Tuning a nanobody against a bacterial dienelactone hydrolase

The target is a putative bacterial carboxymethylenebutenolidase, also called dienelactone hydrolase. The site is made mostly of loops, where prolines and other nonpolar side chains sit among exposed backbone groups.

The target sequence is: MGIVTTVNLSGFADVLDISPGLSAYLARPTAVGPTPPPGDGPSARGLPRPGVIVLHEAWGLDETIRAIADRLAGLGYLALAPDLFSAGGARRCLVATVRAMSSGRGRAFDDIEAARRWLTALPACNGRVGVIGFCLGGGLALLSAGRGFEVAAVNYGPLPRELDASLRAACPVVASYGGRDRTLRGAAGRLSAALGRAGVPHDVKEYPTAGHAFLSARPDGTPSGPRVLHPVLRAAGIGPEPLAAADAWVRIERFLTEHLGA

The binder is a 120-residue nanobody, starting as: QLQLVESGGGLVQPGGSLRLSCEASGFTVSDYVMGWYRQAPGKQRELVAYIFNNGRTRYADSVKGRFTISRDNAKNTVYLQMNSLRPEDTAIYYCAKLDFPGLYPEAYYWGKGTPVTVSS

Predicted complex (target, then binder):
Amino acid sequence: MGIVTTVNLSGFADVLDISPGLSAYLARPTAVGPTPPPGDGPSARGLPRPGVIVLHEAWGLDETIRAIADRLAGLGYLALAPDLFSAGGARRCLVATVRAMSSGRGRAFDDIEAARRWLTALPACNGRVGVIGFCLGGGLALLSAGRGFEVAAVNYGPLPRELDASLRAACPVVASYGGRDRTLRGAAGRLSAALGRAGVPHDVKEYPTAGHAFLSARPDGTPSGPRVLHPVLRAAGIGPEPLAAADAWVRIERFLTEHLGA
Amino acid sequence: QLQLVESGGGLVQPGGSLRLSCEASGFTVSDYVMGWYRQAPGKQRELVAYIFNNGRTRYADSVKGRFTISRDNAKNTVYLQMNSLRPEDTAIYYCAKLDFPGLYPEAYYWGKGTPVTVSS
């Protein structure tokens, strides 16, 4: 497992400003890597790493998203989760982000590009950066697949209206959808077909027993979002599904290793 | 045993060019992050440029657009092409192996250095 490092650029210990009005959570791998190769000289104390941008859900940059960034750091990535709600209150930013997803333009994509550039410019980053997103962030990750990333991991992400056009020049995509997710019926099949037409390397899977947000668990295994909403979410079939989540993570990790390294 | 041998330094007029070479032995340069540092009299060593094992390069702001780091894997050699030289570039230039104990590069093995003087 990598060491989580938080750099405070604005006076906060867990969050740093990566551009004006944009905060982010950074998790990084252990500084001391595996046993170095033998040699006469001193051994390296840490290696350059690829990066991953982690795009949050409608709940914002919460402990679920921080735990996901920490997981990726444990796999050897520099994981950066921008707070897409940095510009104003969560409601206003959420509405603007949903509108951005419909148009393919707007503040959310400017923030994603700023995060990509910041991470790519980080001296320890080897210049290769992927993107992973969940729910709202899944849709943003899909739309970002053609925007300078080496690989995209899309989890229960809404599909854009102009799907084929959005996938021109897309990087390789791994995607995971729940079969019981009423908000995204047929999305896995439509996405797989469109990626095939575009000639994009991909791995798309639908989990018949999983609903929405089946990878989105707090560290204690409970659903993301306000605890007062958990009974409503459970009634709607929204939240963690451990078996589907485990399989999806195996697929995601293999895909990231193949197309990004670490 | 590891060795880094710099060459190509000398005296040059402002606006001139030099190409520094760093020949490595005892390891393969393309397996490591390699870089150039410089140290002017009375100042701390500063990182000038470095090249990742995957070939990507990075530069200090003071040299961007004027200096180019490259390597020749067949010769196991790292280069620093220095164009549009200024008196401020006067320094001893060191080739180094770099690592990342934190988020920023640090040299963990050094060459002996080659002096560069930029003077009218």

Numbering runs sequentially along each chain, without an antibody scheme. At the start, the binder's CDR2 and CDR3 loops make most of the contacts, mainly with target stretches D40 to P48 and T120 to G127. All structures and outcomes here are computed predictions, and none has been checked by experiment. Each trial makes one substitution in the baseline, the best design so far.

Trial 1 changes R to W at position 56 in CDR2, where the arginine rests against target G127. The variant's predicted engagement with the target fades sharply. The model cannot place it with confidence, so its contacts are unknown. A broad, rigid indole may fit poorly where a slender, flexible side chain lay.

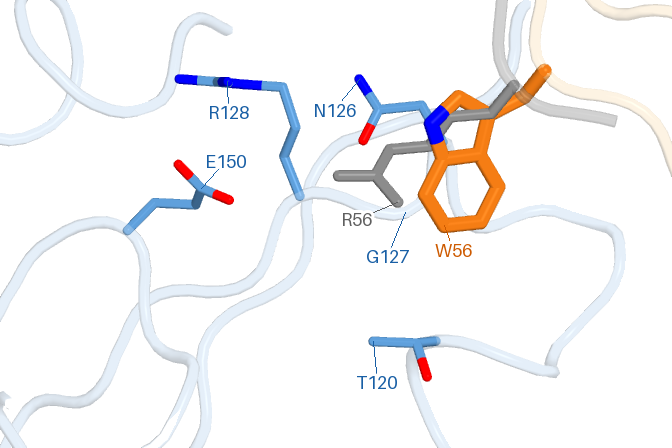
R to W at position 56, with the old side chain gray, the new one orange, and target T120, N126, G127, R128 and E150 blue. Here and below, any dashes link polar atoms that lie close in one sampled model; the discussion ignores those that don't recur across predictions.

Trial 2 changes D to I at position 31, a CDR1 residue with no consistent target contact. Next to the baseline, the variant is predicted to bind about equally well, and it is not kept. The isoleucine finds no partner either, which probably explains why removing a charge matters so little. Elsewhere, binder L2 picks up target D40 and binder P105 leaves target P123.

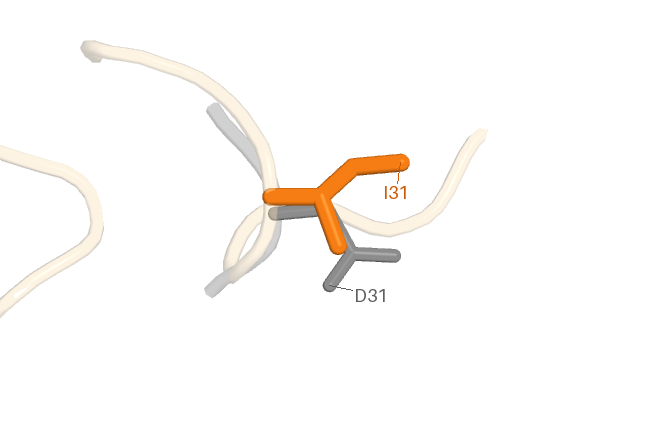
D to I at position 31, with no target residue near enough to draw.

Trial 3 changes Y to I at position 108 in CDR3, where the tyrosine lies along target P42, S43 and A44. With isoleucine in place, the modelled binder appears to fall far short of the baseline. No reliable pose emerges. A short, branched side chain probably cannot cover this stretch of loop as a flat ring does.

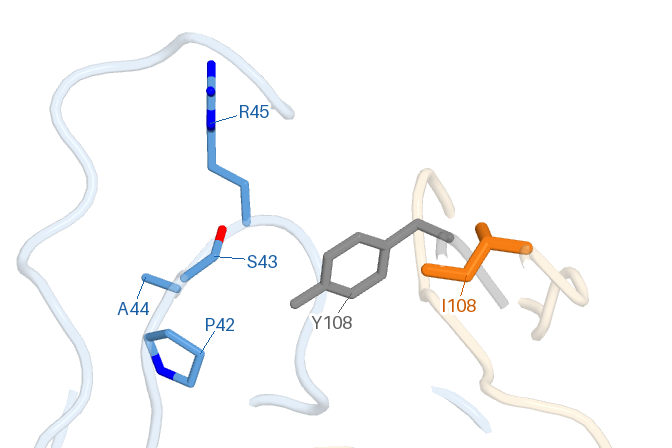
Y to I at position 108, beside target P42, S43, A44 and R45.

Trial 4 changes L to Q at position 103 in CDR3. The leucine nestles against target R28 and L122, and its backbone hydrogen-bonds to that of target A124. The substitution appears to impair predicted binding severely, leaving the binder's placement uncertain. Glutamine is similar in size, so the likely cost is putting a polar amide against nonpolar atoms.

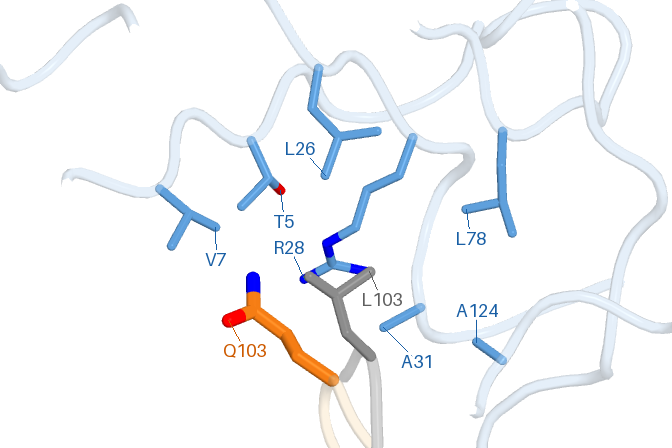
L to Q at position 103, overlaid on the baseline pose near target V7, L26, R28, L78 and A124.

Trial 5 changes L to T at position 103, replacing the same leucine beside target R28 and L122. In the prediction, this leaves the binder holding the target far less tightly. Again there is no dependable pose. Threonine is shorter and partly polar, so both results suggest a need for nonpolar bulk here.

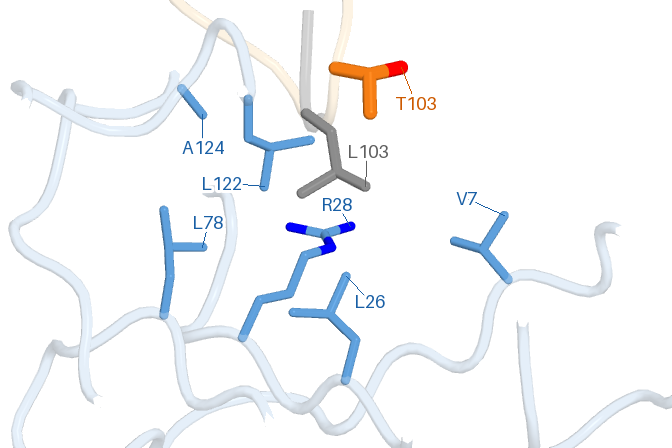
L to T at position 103, overlaid on the baseline pose near target L26, R28, L122 and A124.

Trial 6 changes F to Q at position 100 in CDR3. The ring touches target L47, P48, P123 and A124, bridging both stretches of the site, while its backbone hydrogen-bonds to that of target G46. With glutamine, predicted affinity falls steeply. The model settles on no clear arrangement, plausibly because an amide is a poor substitute for an aromatic ring between prolines.

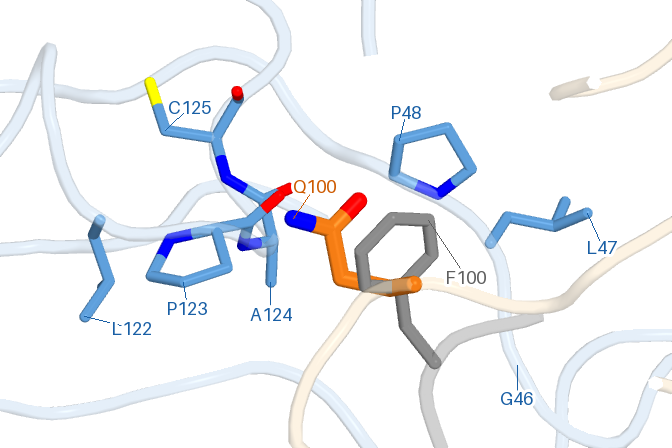
F to Q at position 100, overlaid on the baseline pose near target G46, L47, P48, P123 and A124.

Trial 7 changes F to M at position 100, exchanging that bridging ring for a flexible, nonpolar chain. The variant's predicted engagement fades, though the drop is smaller than with glutamine. Its pose is also uncertain. Together, these trials suggest that hydrophobicity does part of the job and the ring's shape adds more.

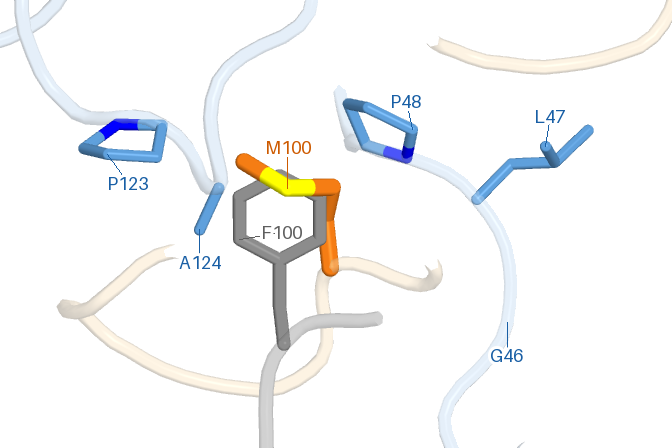
F to M at position 100, among target G46, L47, P48, P123 and A124.

Trial 8 changes F to Y at position 52 in CDR2, where the ring contacts target P48, C125 and N126. Next to the baseline, the variant is predicted to bind far better, and it becomes the new baseline. The tyrosine stays against target P48 and N126 and adds a hydrogen bond to the backbone of target P123.

Its neighbors adjust too. Binder R56 gains hydrogen bonds to the target backbone at T120 and C125, plus contact with N126. Binder Y50 gives up its bond to target P123, and binder R58 loses its packing against target A121 and its bond to target L122. The gain likely comes from a hydroxyl that satisfies exposed backbone while the ring stays packed, helped by the rearranged network around it.

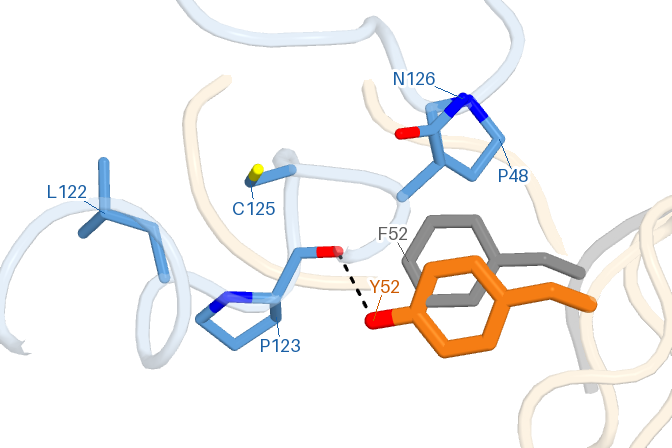
F to Y at position 52, beside target P48, L122, P123, C125 and N126.

Trial 9 changes D to I at position 31 again, now in the baseline carrying Y52, where the aspartate only grazes target L47. With isoleucine in place, the modelled binder appears to match the baseline, which stays unchanged. The new residue makes no lasting contact, though binder L2 and D99 gain contacts with target G41 and A44, respectively. Position 31 seems peripheral in both backgrounds.

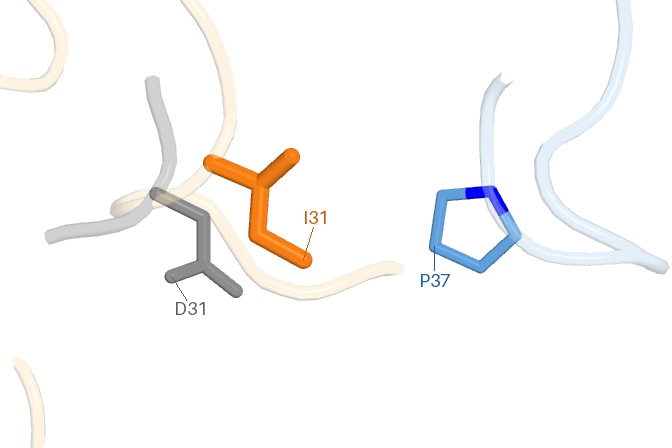
D to I at position 31, near target P37.

Trial 10 changes L to G at position 103, removing a side chain that now touches target R28, L122 and A124. The substitution appears to impair predicted binding greatly, and no trustworthy pose results. Glycine could still form the backbone hydrogen bond, but it offers almost no packing and may loosen the loop. Like glutamine and threonine, it lacks leucine's nonpolar bulk.

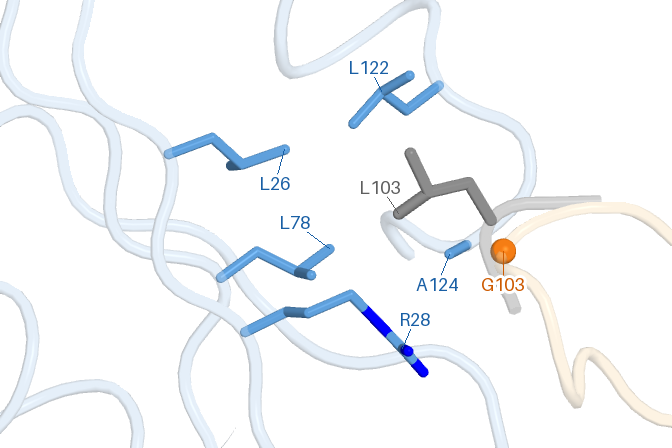
L to G at position 103, overlaid on the baseline pose near target L26, R28, L78, L122 and A124.

Trial 11 changes R to S at position 58 in CDR2. The arginine hydrogen-bonds to the backbone of target A121 and leans on target P123. The substitution is expected to leave the binder attached less tightly. Serine makes no regular contact with the target, presumably because it is too short to span the gap.

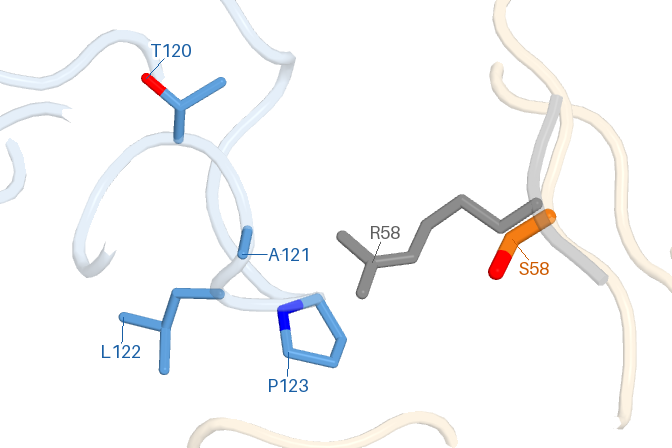
R to S at position 58, facing target T120, A121, L122 and P123.

Trial 12 changes N to F at position 53 in CDR2, where the asparagine just brushes target L47 and P48. With phenylalanine, computed affinity falls a long way. The ring does settle against target P48, but binder R56 loses contact with target N126, and binder R58 with target P123. Making room for it may pull the rest of CDR2 out of position, so a new contact can cost more than it brings.

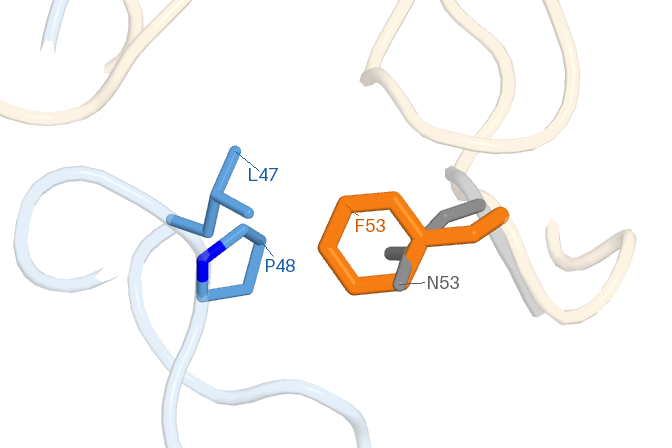
N to F at position 53, near target L47 and P48, with the old binder overlaid on the new pose.

Trial 13 changes G to S at position 102, a CDR3 residue in faint contact with target R28 and A124. The variant's predicted engagement weakens greatly. There is no clear pose to explain why. Glycine may allow a backbone turn, or a close approach, that even a small side chain disturbs.

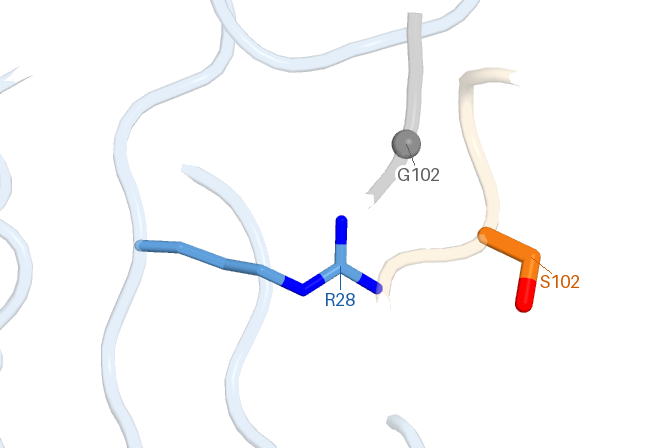
G to S at position 102, beside target R28.

Trial 14 changes R to K at position 56. The arginine now hydrogen-bonds to the target backbone at T120 and C125 and lies against target N126 and G127. Next to the baseline, the variant is predicted to bind worse. Lysine retains only the bond to T120, and binder R58 slips off target P123. Charge alone seems insufficient: arginine's forked tip can donate hydrogen bonds in several directions, in a geometry that neither lysine nor tryptophan reproduces.

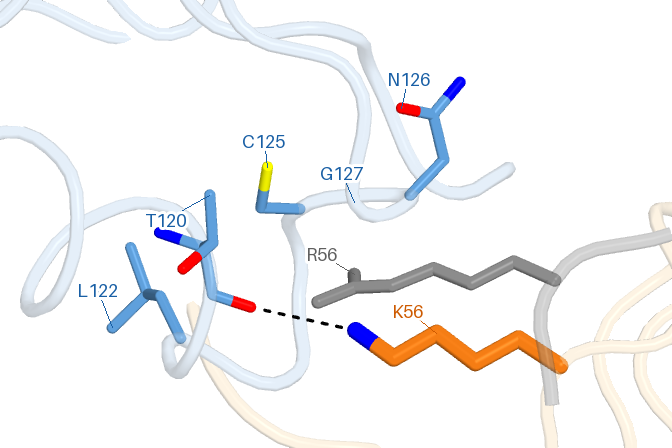
R to K at position 56, among target T120, L122, C125, N126 and G127.

Trial 15 changes Y to P at position 104 in CDR3, where the tyrosine sits against target P123. With proline in place, the modelled binder appears to underperform the baseline by a wide margin. Its position on the target is unresolved. Proline removes the aromatic ring and constrains the backbone, and either could be responsible.

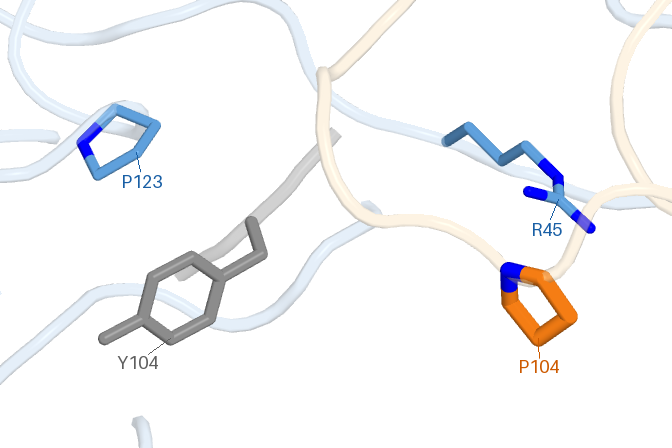
Y to P at position 104, overlaid on the baseline pose near target R45 and P123.

Trial 16 changes P to Q at position 101 in CDR3, where the proline's backbone hydrogen-bonds to target R28. The substitution appears to have essentially no effect on predicted binding and is not carried forward. Glutamine keeps that bond, probably because it does not depend on the side chain. Meanwhile, binder D31 gains contact with target P42, and binder D99 loses its packing against target R45.

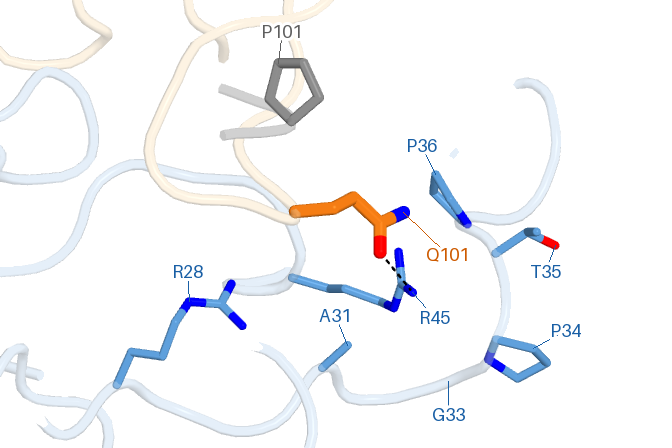
P to Q at position 101, near target R28, A31, T35, P36 and R45.

Trial 17 changes D to Y at position 99 in CDR3, where the aspartate presses against target R45 and forms a salt bridge with it. With tyrosine, predicted affinity rises, and the variant becomes the baseline. The pose shifts, and the ring meets target T35 and G46. Binder L103 now reaches target V7, while binder Y104 touches target T6 and hydrogen-bonds to the backbone of V7. An exposed salt bridge is often worth little in water, and the broader packing probably outweighs its loss.

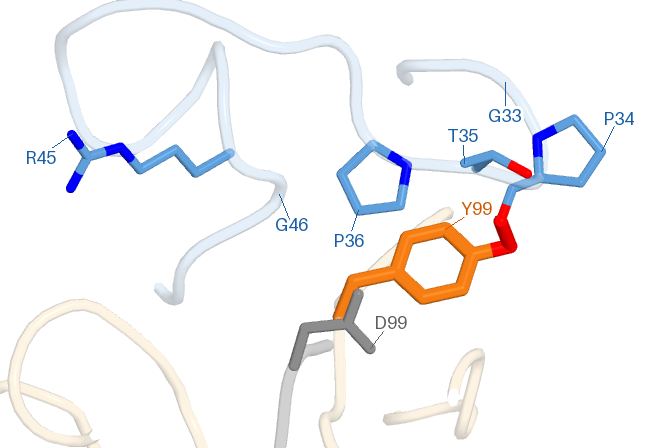
D to Y at position 99, near target P34, T35, P36, R45 and G46.

The best design overall carries F to Y at position 52 and D to Y at position 99. It is predicted to bind far better than the start, with moderate confidence in the modelled interface.

Its sequence is: QLQLVESGGGLVQPGGSLRLSCEASGFTVSDYVMGWYRQAPGKQRELVAYIYNNGRTRYADSVKGRFTISRDNAKNTVYLQMNSLRPEDTAIYYCAKLYFPGLYPEAYYWGKGTPVTVSS

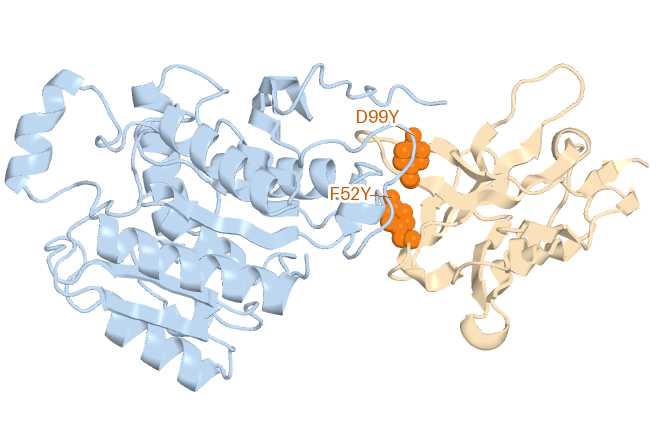
The final complex, with the target pale blue, the binder pale orange, and the side chains that differ from the start as orange spheres.

The predictions favor a binder that hydrogen-bonds to this target's exposed backbone and covers its prolines. In CDR2, that means tyrosine at position 52, with its ring on target P48 and a bond to target P123, and arginines at positions 56 and 58 that reach the target backbone between T120 and C125. In CDR3, they favor tyrosine over aspartate at 99, an aromatic ring at 100, glycine at 102, a nonpolar leucine at 103 and tyrosine over proline at 104. Binder Y108 appears to matter in the starting pose, although it is not among the final contacts.

Binder positions 31 and 101 tolerate the substitutions tried. The predictions argue against polar or smaller replacements at 100 and 103, added bulk at 53 and 102, and trading away the reach and hydrogen bonding of the arginines at 56 and 58.